# Fitting a nanobody to the methionine-rich face of CusF

A methionine on a strand of CusF, a copper/silver efflux protein from Roseiarcus, offers a binder two things at once: a flexible, greasy side chain to lean on and a backbone available for hydrogen bonding. More methionines lie beside it, with charged residues nearby.

The target sequence: MRRLRPVAMAIVALGLATSLAGGQEATSGIFAGHGRVEAVAPGTGALTIVHDDIEGFMPAMEMMYKVKTPDLSRDLRPGDAIDFKIDASTYTVIQVTRVLGAK

The starting binder, a 116-residue nanobody: EVQLVESGGGLVQAGGSLRLSCAASGSTFSTSTLGWYRQAPGKQRVVVASISSRGRAYYSNSVKGRFTISRDNAKNTVYLQMNSLKPEDTAVYYCWLQGVNFEQYWGQGTQVTVSS

This is the structural model for those sequences.
């Protein structure tokens, strides 16, 4: 039995939900950000980004992020303005677009 | 490997000041991003401040104007000067280092308690 209601007396049959814990809720999901490339790591393509506030995830800061695949950052250079999406649980950029004509 | 040791926490009255220190070993400190996170009772660990290898500092909105992060590369040490402390600043404060290998390193934490 499960506790679905406040007055129910329930016998819990509990599965192993090792990652269902309620402390990490605010750091999951996909978040959109805007920033400027500070560096691109050789080999891995990881991005150091000086970014604006990413609402719900991270304040404006300089941060290093992994990239989901190295080709995401292949054509990026220091100084490029970018729009990107981050998987917050892994600090991984999953999508990035260079913003042309931006400063 | 990378080890981070915080110090400077304690009990302080509201309006007071504390200076946290974090000594790092086993890292390329001068090329790393350093920061401070805090975890209040019953809350998630959240960023307070960070400082890049070039010395660019960033602050959460709740601490801007009151806290100052700094680094001393010669001593492999990052600092958090906390002024005008409020009861809401009560938390365990963690030193944080992001290495070039994407590893996130954490100190053991130091308790800061601000009494009203």
């Amino acid at each position: 039995m499960r506790r679905l209601r406040p007055v129910a007396m329930a016998i819990v049959a509990l599965g192993l939900a090792t990652s269902l814990a309620g402390g990490q809720e605010a750091t999951s999901g996909i978040f959109a950000g805007h920033g400027r490339v500070e560096a691109v790591a050789p080999g891995t393509g990881a991005l150091t980004i000086v970014h604006d506030d990413i609402e719900g995830f991270m304040p404006a800061m300089e941060m290093m992020y992994k990239v989901k695949t190295p080709d995401l950052s292949r054509d990026l250079r220091p100084g490029d303005a970018i729009d990107f999406k981050i998987d917050a649980s892994t600090y991984t950029v999953i999508q990035v677009t260079r913003v042309l004509g931006a400063k | 490997e990378v080890q981070l040791v915080e110090s400077g926490g304690g009990l302080v009255q509201a309006g007071g000041s504390l200076r946290l220190s974090c000594a790092a070993s086993g890292s390329t400190f001068s090329t790393s991003t350093l920061g401070w996170y805090r975890q209040a009772p019953g809350k998630q660990r959240v960023v307070v401040a960070s400082i890049s290898s070039r010395g660019r500092a960033y602050y959460s909105n709740s601490v801007k104007g009151r806290f100052t992060i700094s680094r001393d590369n010669a001593k492999n040490t990052v600092y958090l000067q906390m002024n005008s402390l409020k009861p809401e600043d009560t938390a365990v404060y963690y030193c944080w280092l992001q290495g070039v290998n994407f590893e996130q390193y954490w100190g053991q934490g130091t308790q800061v308690t601000v009494s009203s």

Every structure and binding outcome here comes from computer prediction, and none from an experiment. Residues are numbered sequentially along each chain, without an antibody numbering scheme.

At the start, the nanobody's CDR3 loop meets that methionine, target Met64, and its neighbor Met63. CDR2 lies along target Ala60 to Glu62, where binder Arg54 forms a salt bridge with target Glu38, and binder Arg56 pairs with both glutamates. Each candidate is made from the working design, meaning the best so far, and is compared with it.

## The aromatic contacts and the CDR3 loop

The first candidate makes two swaps in the binder, Tyr58 to Ile and Phe102 to Leu. Tyr58, in CDR2, rests on target Ala60, Met61 and Glu62, while Phe102, in CDR3, rests on target Ala46, Met64 and Lys66. Relative to the working design, the pair is predicted to disfavor complex formation, and it is dropped. No reliable binding geometry emerges. Losing two rings may cost contact surface, but the effects cannot be separated.

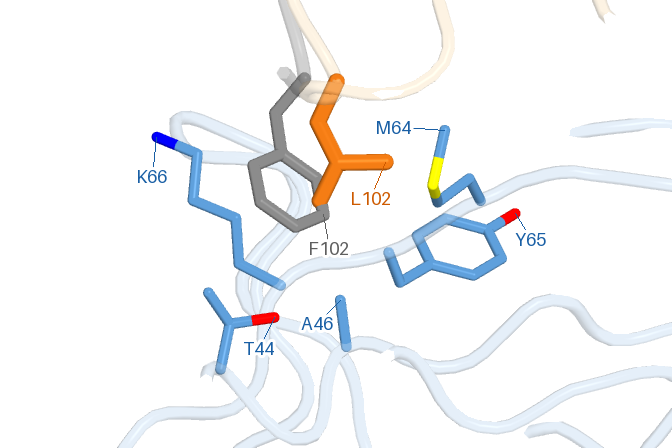
Phe102 to Leu, overlaid on the earlier pose, with the old side chain gray, the new one orange and target residues, including Ala46, Met64 and Lys66, blue. Here and below, any dashes link polar atoms that lie close in one sampled model; a bond that most other predictions lack is treated as absent in the text.

Next comes Val100 to Thr, at a CDR3 position that only grazes target Met64. Predicted binding strength seems about level with the working design, so valine stays. The binder shifts, and threonine grazes the same methionine. So slight a contact probably cares little whether a methyl or a hydroxyl is present.

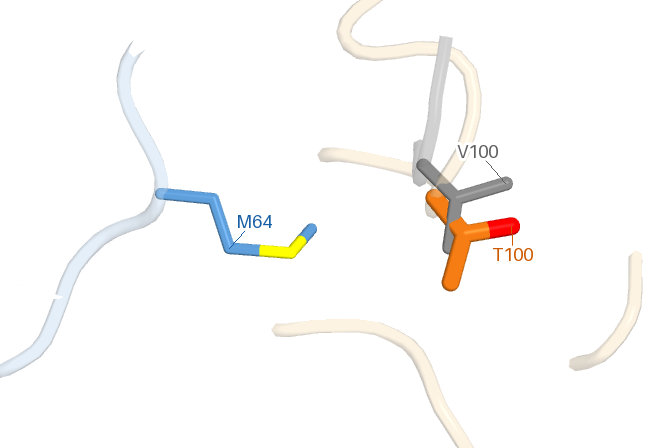
Val100 to Thr near target Met64, with the old binder overlaid on the new pose.

Tyr58 to Leu alters only the side chain lying on target Ala60, Met61 and Glu62. Modelled binding is, tentatively, unchanged, and tyrosine is retained. The variant cannot be placed with confidence, so its contacts are unknown. The result suggests that a nonpolar side chain can serve here without being aromatic.

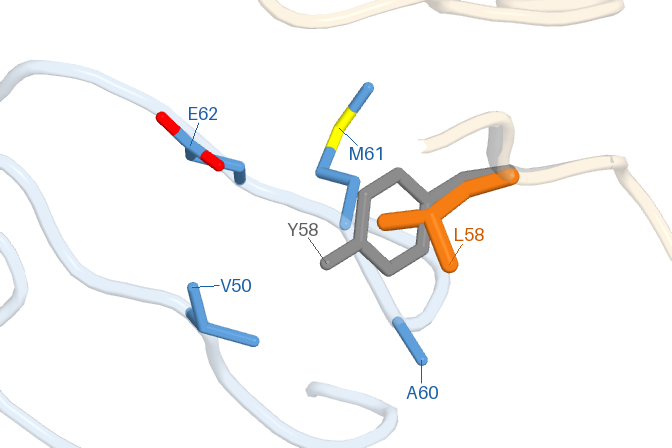
Tyr58 to Leu, overlaid on the earlier pose beside target Val50, Ala60, Met61 and Glu62.

Two CDR3 swaps arrive together, Gln98 to Asn and Glu103 to Asn. Gln98 lies against target Met64 and hydrogen-bonds to its backbone, whereas Glu103 has no consistent partner. Put simply, the pair is predicted to make the binder stick more tightly, and both swaps enter the working design.

In the adjusted pose, Asn98 keeps both interactions with Met64 and also meets target Met63, while Asn103 brushes target Lys66. A shorter amide may draw the loop closer to the strand, although neither swap is tested alone.

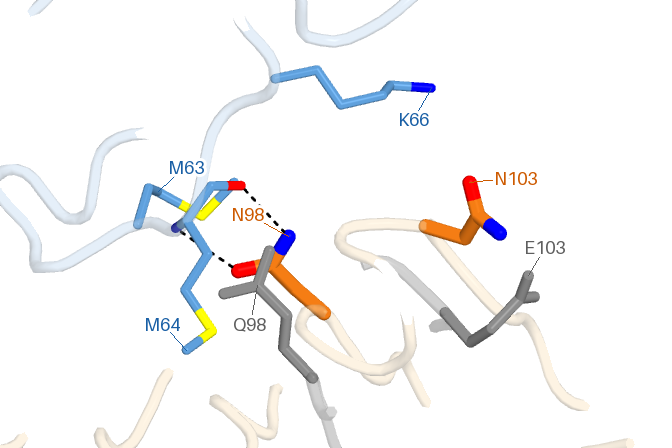
Gln98 to Asn and Glu103 to Asn, with target Met63, Met64 and Lys66.

Asn98 to Arg then replaces that small amide, seated on target Met63 and Met64, with a long, positive side chain. The swap is expected to lower affinity, so asparagine stays. No dependable pose is found. Arginine plausibly has trouble fitting against the methionines while preserving the backbone hydrogen bond that both amides make.

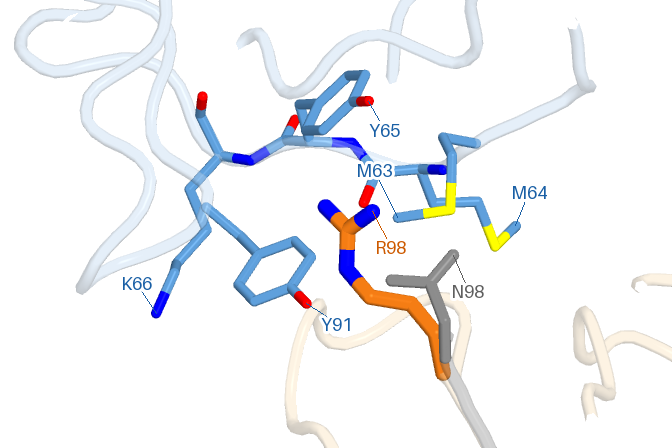
Asn98 to Arg, overlaid on the earlier pose near target Met63, Met64, Lys66 and Tyr91.

## CDR2 along target Met61 and Glu62

Ser52 to Lys puts a positive charge where a small CDR2 residue sits against target Glu62. Computed binding is sharply down against the working design, and the swap is discarded. The complex has no well-defined arrangement. A salt bridge looks attractive on paper, but it needs room, and lysine may simply be too long for this spot.

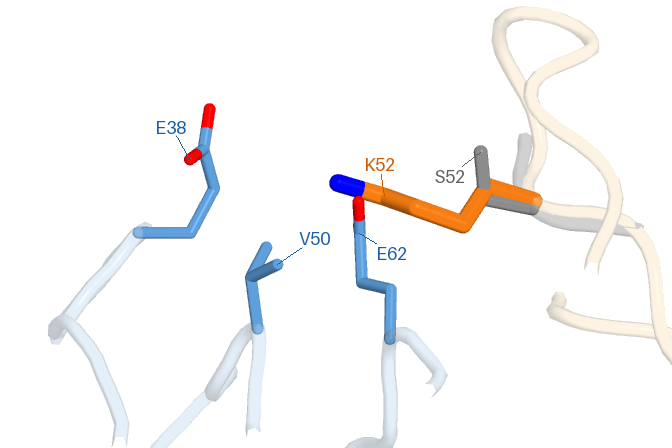
Ser52 to Lys, overlaid on the earlier pose with target Glu38, Val50 and Glu62.

Ser52 to Arg offers target Glu62 a flat guanidinium group in place of the same serine. Relative to the working design, it is predicted to strongly disfavor complex formation, and serine remains. Again the pose is uncertain. Crowding would explain both results, as would excess positive charge beside the binder's own Arg54 and Arg56.

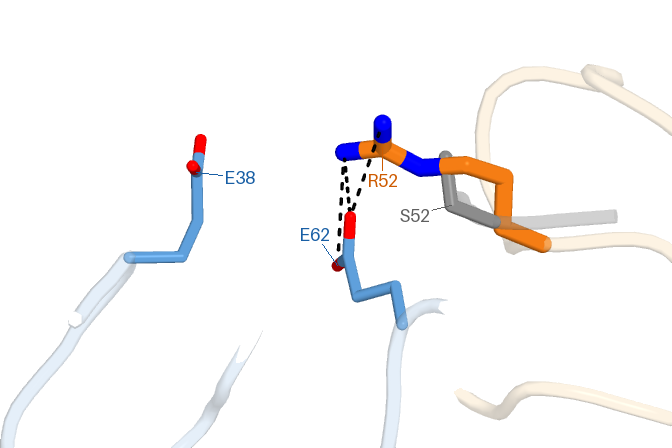
Ser52 to Arg, with target Glu38 and Glu62.

Tyr58 to Phe removes just the hydroxyl from the ring covering target Ala60, Met61 and Glu62. Modelled binding strength seems on a par with the working design, which keeps tyrosine. Phenylalanine holds Ala60 and Met61 but lets go of Glu62. As the binder moves, its Phe102 gains contact with target Lys66 and its Trp96 loses target Met61. The hydroxyl appears dispensable, though these exchanges could mask a small contribution.

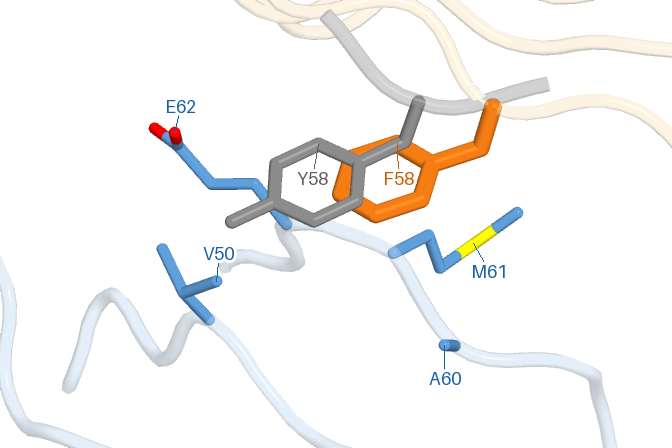
Tyr58 to Phe, with target Val50, Ala60, Met61 and Glu62.

Tyr58 to Lys trades the ring on that same patch for a flexible chain ending in a charge. Predicted binding is, tentatively, reduced, and the candidate is set aside. With no trustworthy pose, we can only infer that covering target Ala60 and Met61 matters more than offering Glu62 a partner.

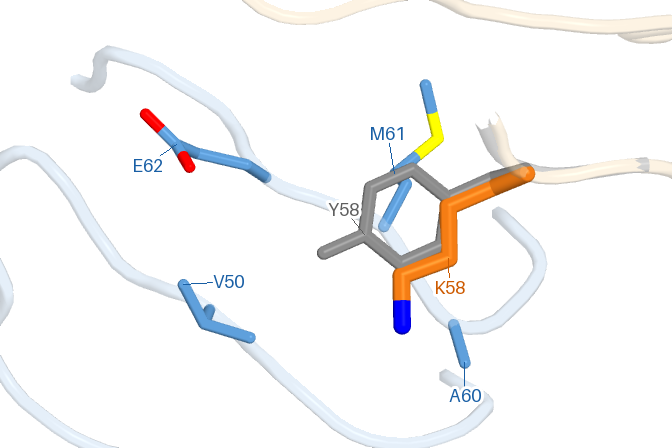
Tyr58 to Lys, overlaid on the earlier pose beside target Ala60, Met61 and Glu62.

Ser50 to Pro places a rigid, nonpolar ring at a CDR2 position touching target Met61. In plain terms, the binder is predicted to stick much as before, and serine is kept. Proline reaches target Pro59 as well as Met61, and the shifted binder adds contacts from its Val47, Trp96 and Phe102 to target Met58, Tyr91 and Lys66, respectively. Meanwhile, binder Ser52 and Tyr58 leave target Glu62, and binder Arg54 loses its salt bridge to target Glu38. The gains and losses seem to cancel.

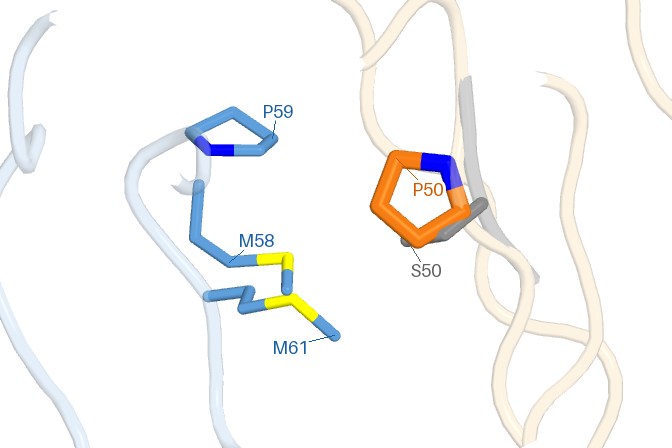
Ser50 to Pro near target Met58, Pro59 and Met61, with the old binder overlaid on the new pose.

Tyr58 to Arg replaces the ring on target Ala60, Met61 and Glu62 with a group that is also planar, but charged. It is expected to lower affinity substantially and is not adopted. No convincing pose results. Since leucine and phenylalanine are tolerated while lysine and arginine are not, positive charge is a likelier problem than loss of the ring.

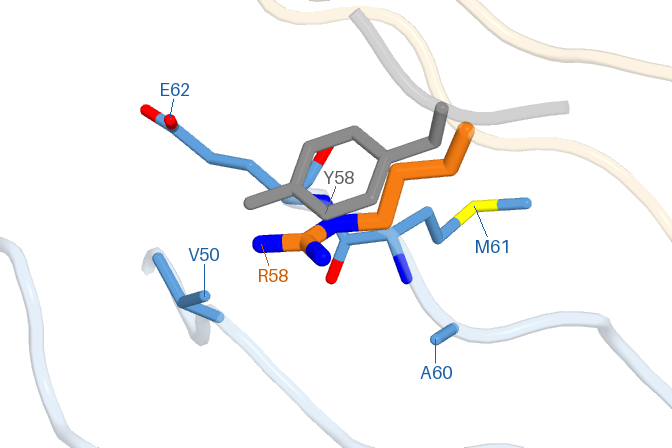
Tyr58 to Arg, with target Val50, Ala60, Met61 and Glu62.

## The loops around the methionine strand

Phe102 to Gly removes a CDR3 side chain altogether. Although this ring touches the target in the starting design, it has no stable contact in the working design. Computed binding is up by a wide margin, and glycine is carried forward.

The binder resettles, with Gly102 lightly touching target Met64, Tyr65 and Lys66. Such faint contacts do not explain so large a gain. Perhaps the ring obstructs a closer approach, or glycine permits a backbone turn that suits the strand.

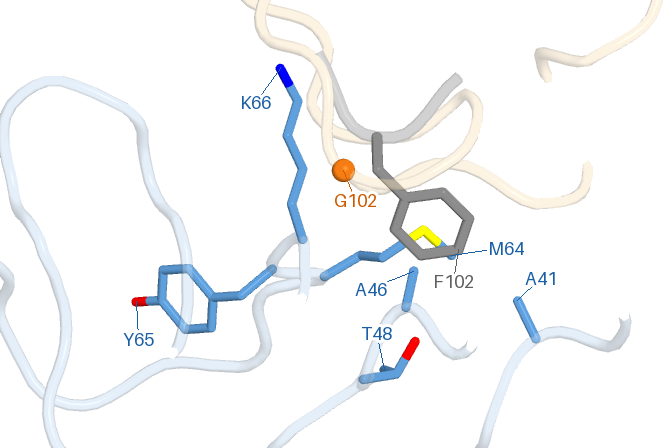
Phe102 to Gly, with target residues including Ala46, Met64, Tyr65 and Lys66.

Ser50 to Asp introduces a negative charge in CDR2, where serine now only skims target Met61. Relative to the working design, the swap is predicted to heavily disfavor complex formation, so it is dropped. Aspartate actually presses more closely on Met61. However, a carboxylate against methionine probably gives up water without gaining a partner, and target Glu62 may repel it. Uncharged proline would face neither cost.

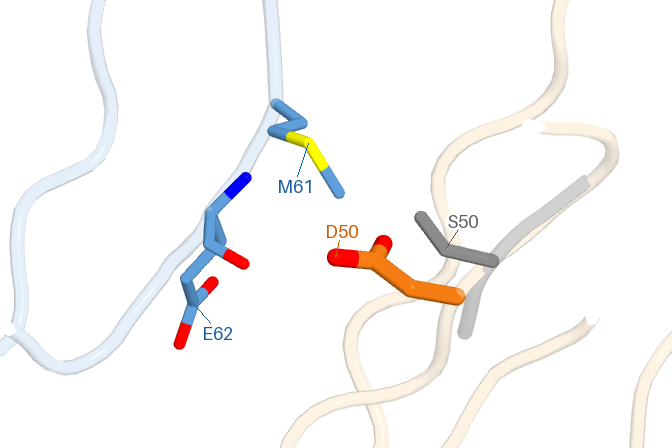
Ser50 to Asp, with target Met61 and Glu62.

In CDR1, Thr33 to Ile puts a larger, nonpolar side chain where threonine just reaches target Glu62. Predicted binding strength seems higher than for the working design, and the swap is kept. Isoleucine lies across target Glu62, Met63 and Met64. With the accompanying shift, binder Val100 settles onto Met64, while binder Ser52 loses Glu62 and binder Asn98 loses Met63. Broader nonpolar coverage of the methionines likely outweighs those losses.

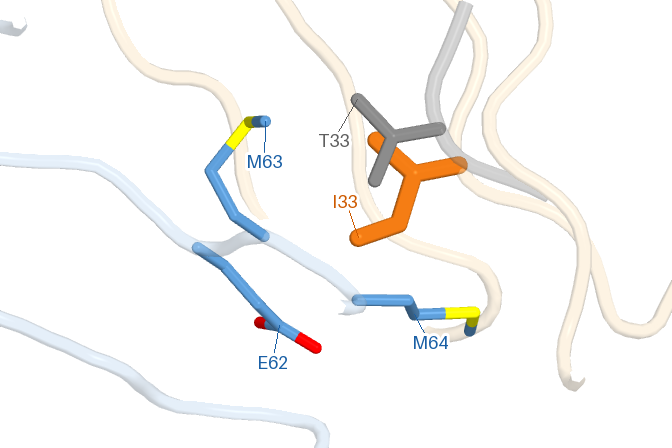
Thr33 to Ile, with target Glu62, Met63 and Met64.

Another candidate combines Val100 to Ile with Gln104 to Leu in CDR3. Val100 now leans on target Met64, while Gln104 hydrogen-bonds to that residue's backbone and rests on target Tyr91. Put simply, the modelled binder sticks less tightly, and neither swap is retained.

In the altered pose, Leu104 touches target Met63 and Tyr91, but its side chain cannot hydrogen-bond. Ile100 scarcely reaches Met64, and binder Ile33 loses it. The missing hydrogen bond is a plausible cause, but extra bulk at position 100 could also contribute.

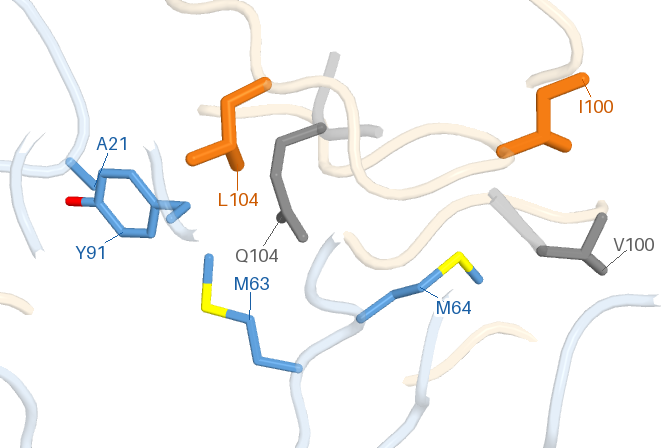
Gln104 to Leu and Val100 to Ile, with target Met63, Met64 and Tyr91.

Gly99 to Asp adds a charged side chain at a CDR3 position in only glancing contact with target Met64. Predicted binding is, tentatively, improved, and aspartate joins the working design. Its contact with Met64 is just as slight, so the contacts leave the gain unexplained. Replacing glycine may restrict the loop to a useful shape.

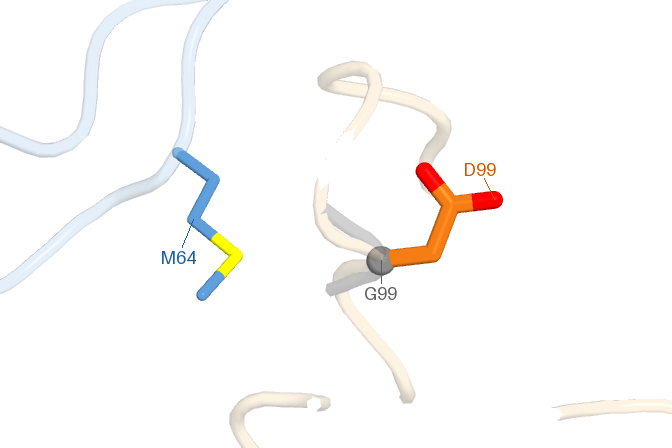
Gly99 to Asp, beside target Met64.

## The whole interface

The best design overall carries Thr33 to Ile, Gln98 to Asn, Gly99 to Asp, Phe102 to Gly and Glu103 to Asn. It is predicted to bind far better than the starting nanobody, and its interface is modelled with confidence.

Its sequence: EVQLVESGGGLVQAGGSLRLSCAASGSTFSTSILGWYRQAPGKQRVVVASISSRGRAYYSNSVKGRFTISRDNAKNTVYLQMNSLKPEDTAVYYCWLNDVNGNQYWGQGTQVTVSS

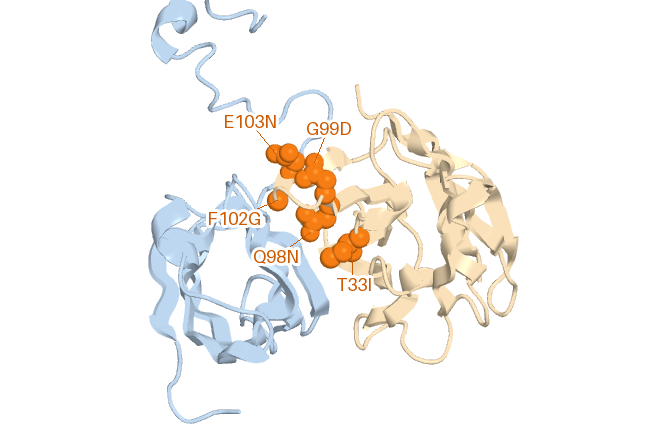
The final complex, with the target pale blue, the binder pale orange and the side chains that differ from the start as orange spheres.

The predictions favor a binder that covers the target's methionines with nonpolar surface. Binder Ile33, Trp96 and Val100 share target Met63 and Met64, while framework Val47 covers target Met58, Pro59 and Met61. Binder position 58 suits a sizeable, uncharged side chain against Met61, with tyrosine, phenylalanine and leucine faring similarly.

They also favor neutral amides along the strand. Binder Asn98 and Gln104 hydrogen-bond to the backbone of target Met64, and binder Asn101 and Asn103 bond to target Thr44 and Lys66, respectively. The framework completes the footprint, with Tyr37 hydrogen-bonding to target Tyr91, Trp106 resting on that same residue and Gln44 meeting target Glu25. Within CDR3, glycine is preferred at 102 and aspartate at 99, although neither makes much contact.

The main things to avoid are long, positive side chains at binder positions 52, 58 and 98, and aspartate at 50. Added grease also deserves caution where it displaces a hydrogen bond. Despite the nearby glutamates, the modelled site favors close nonpolar packing on its methionines, with amides reaching the backbone beside them.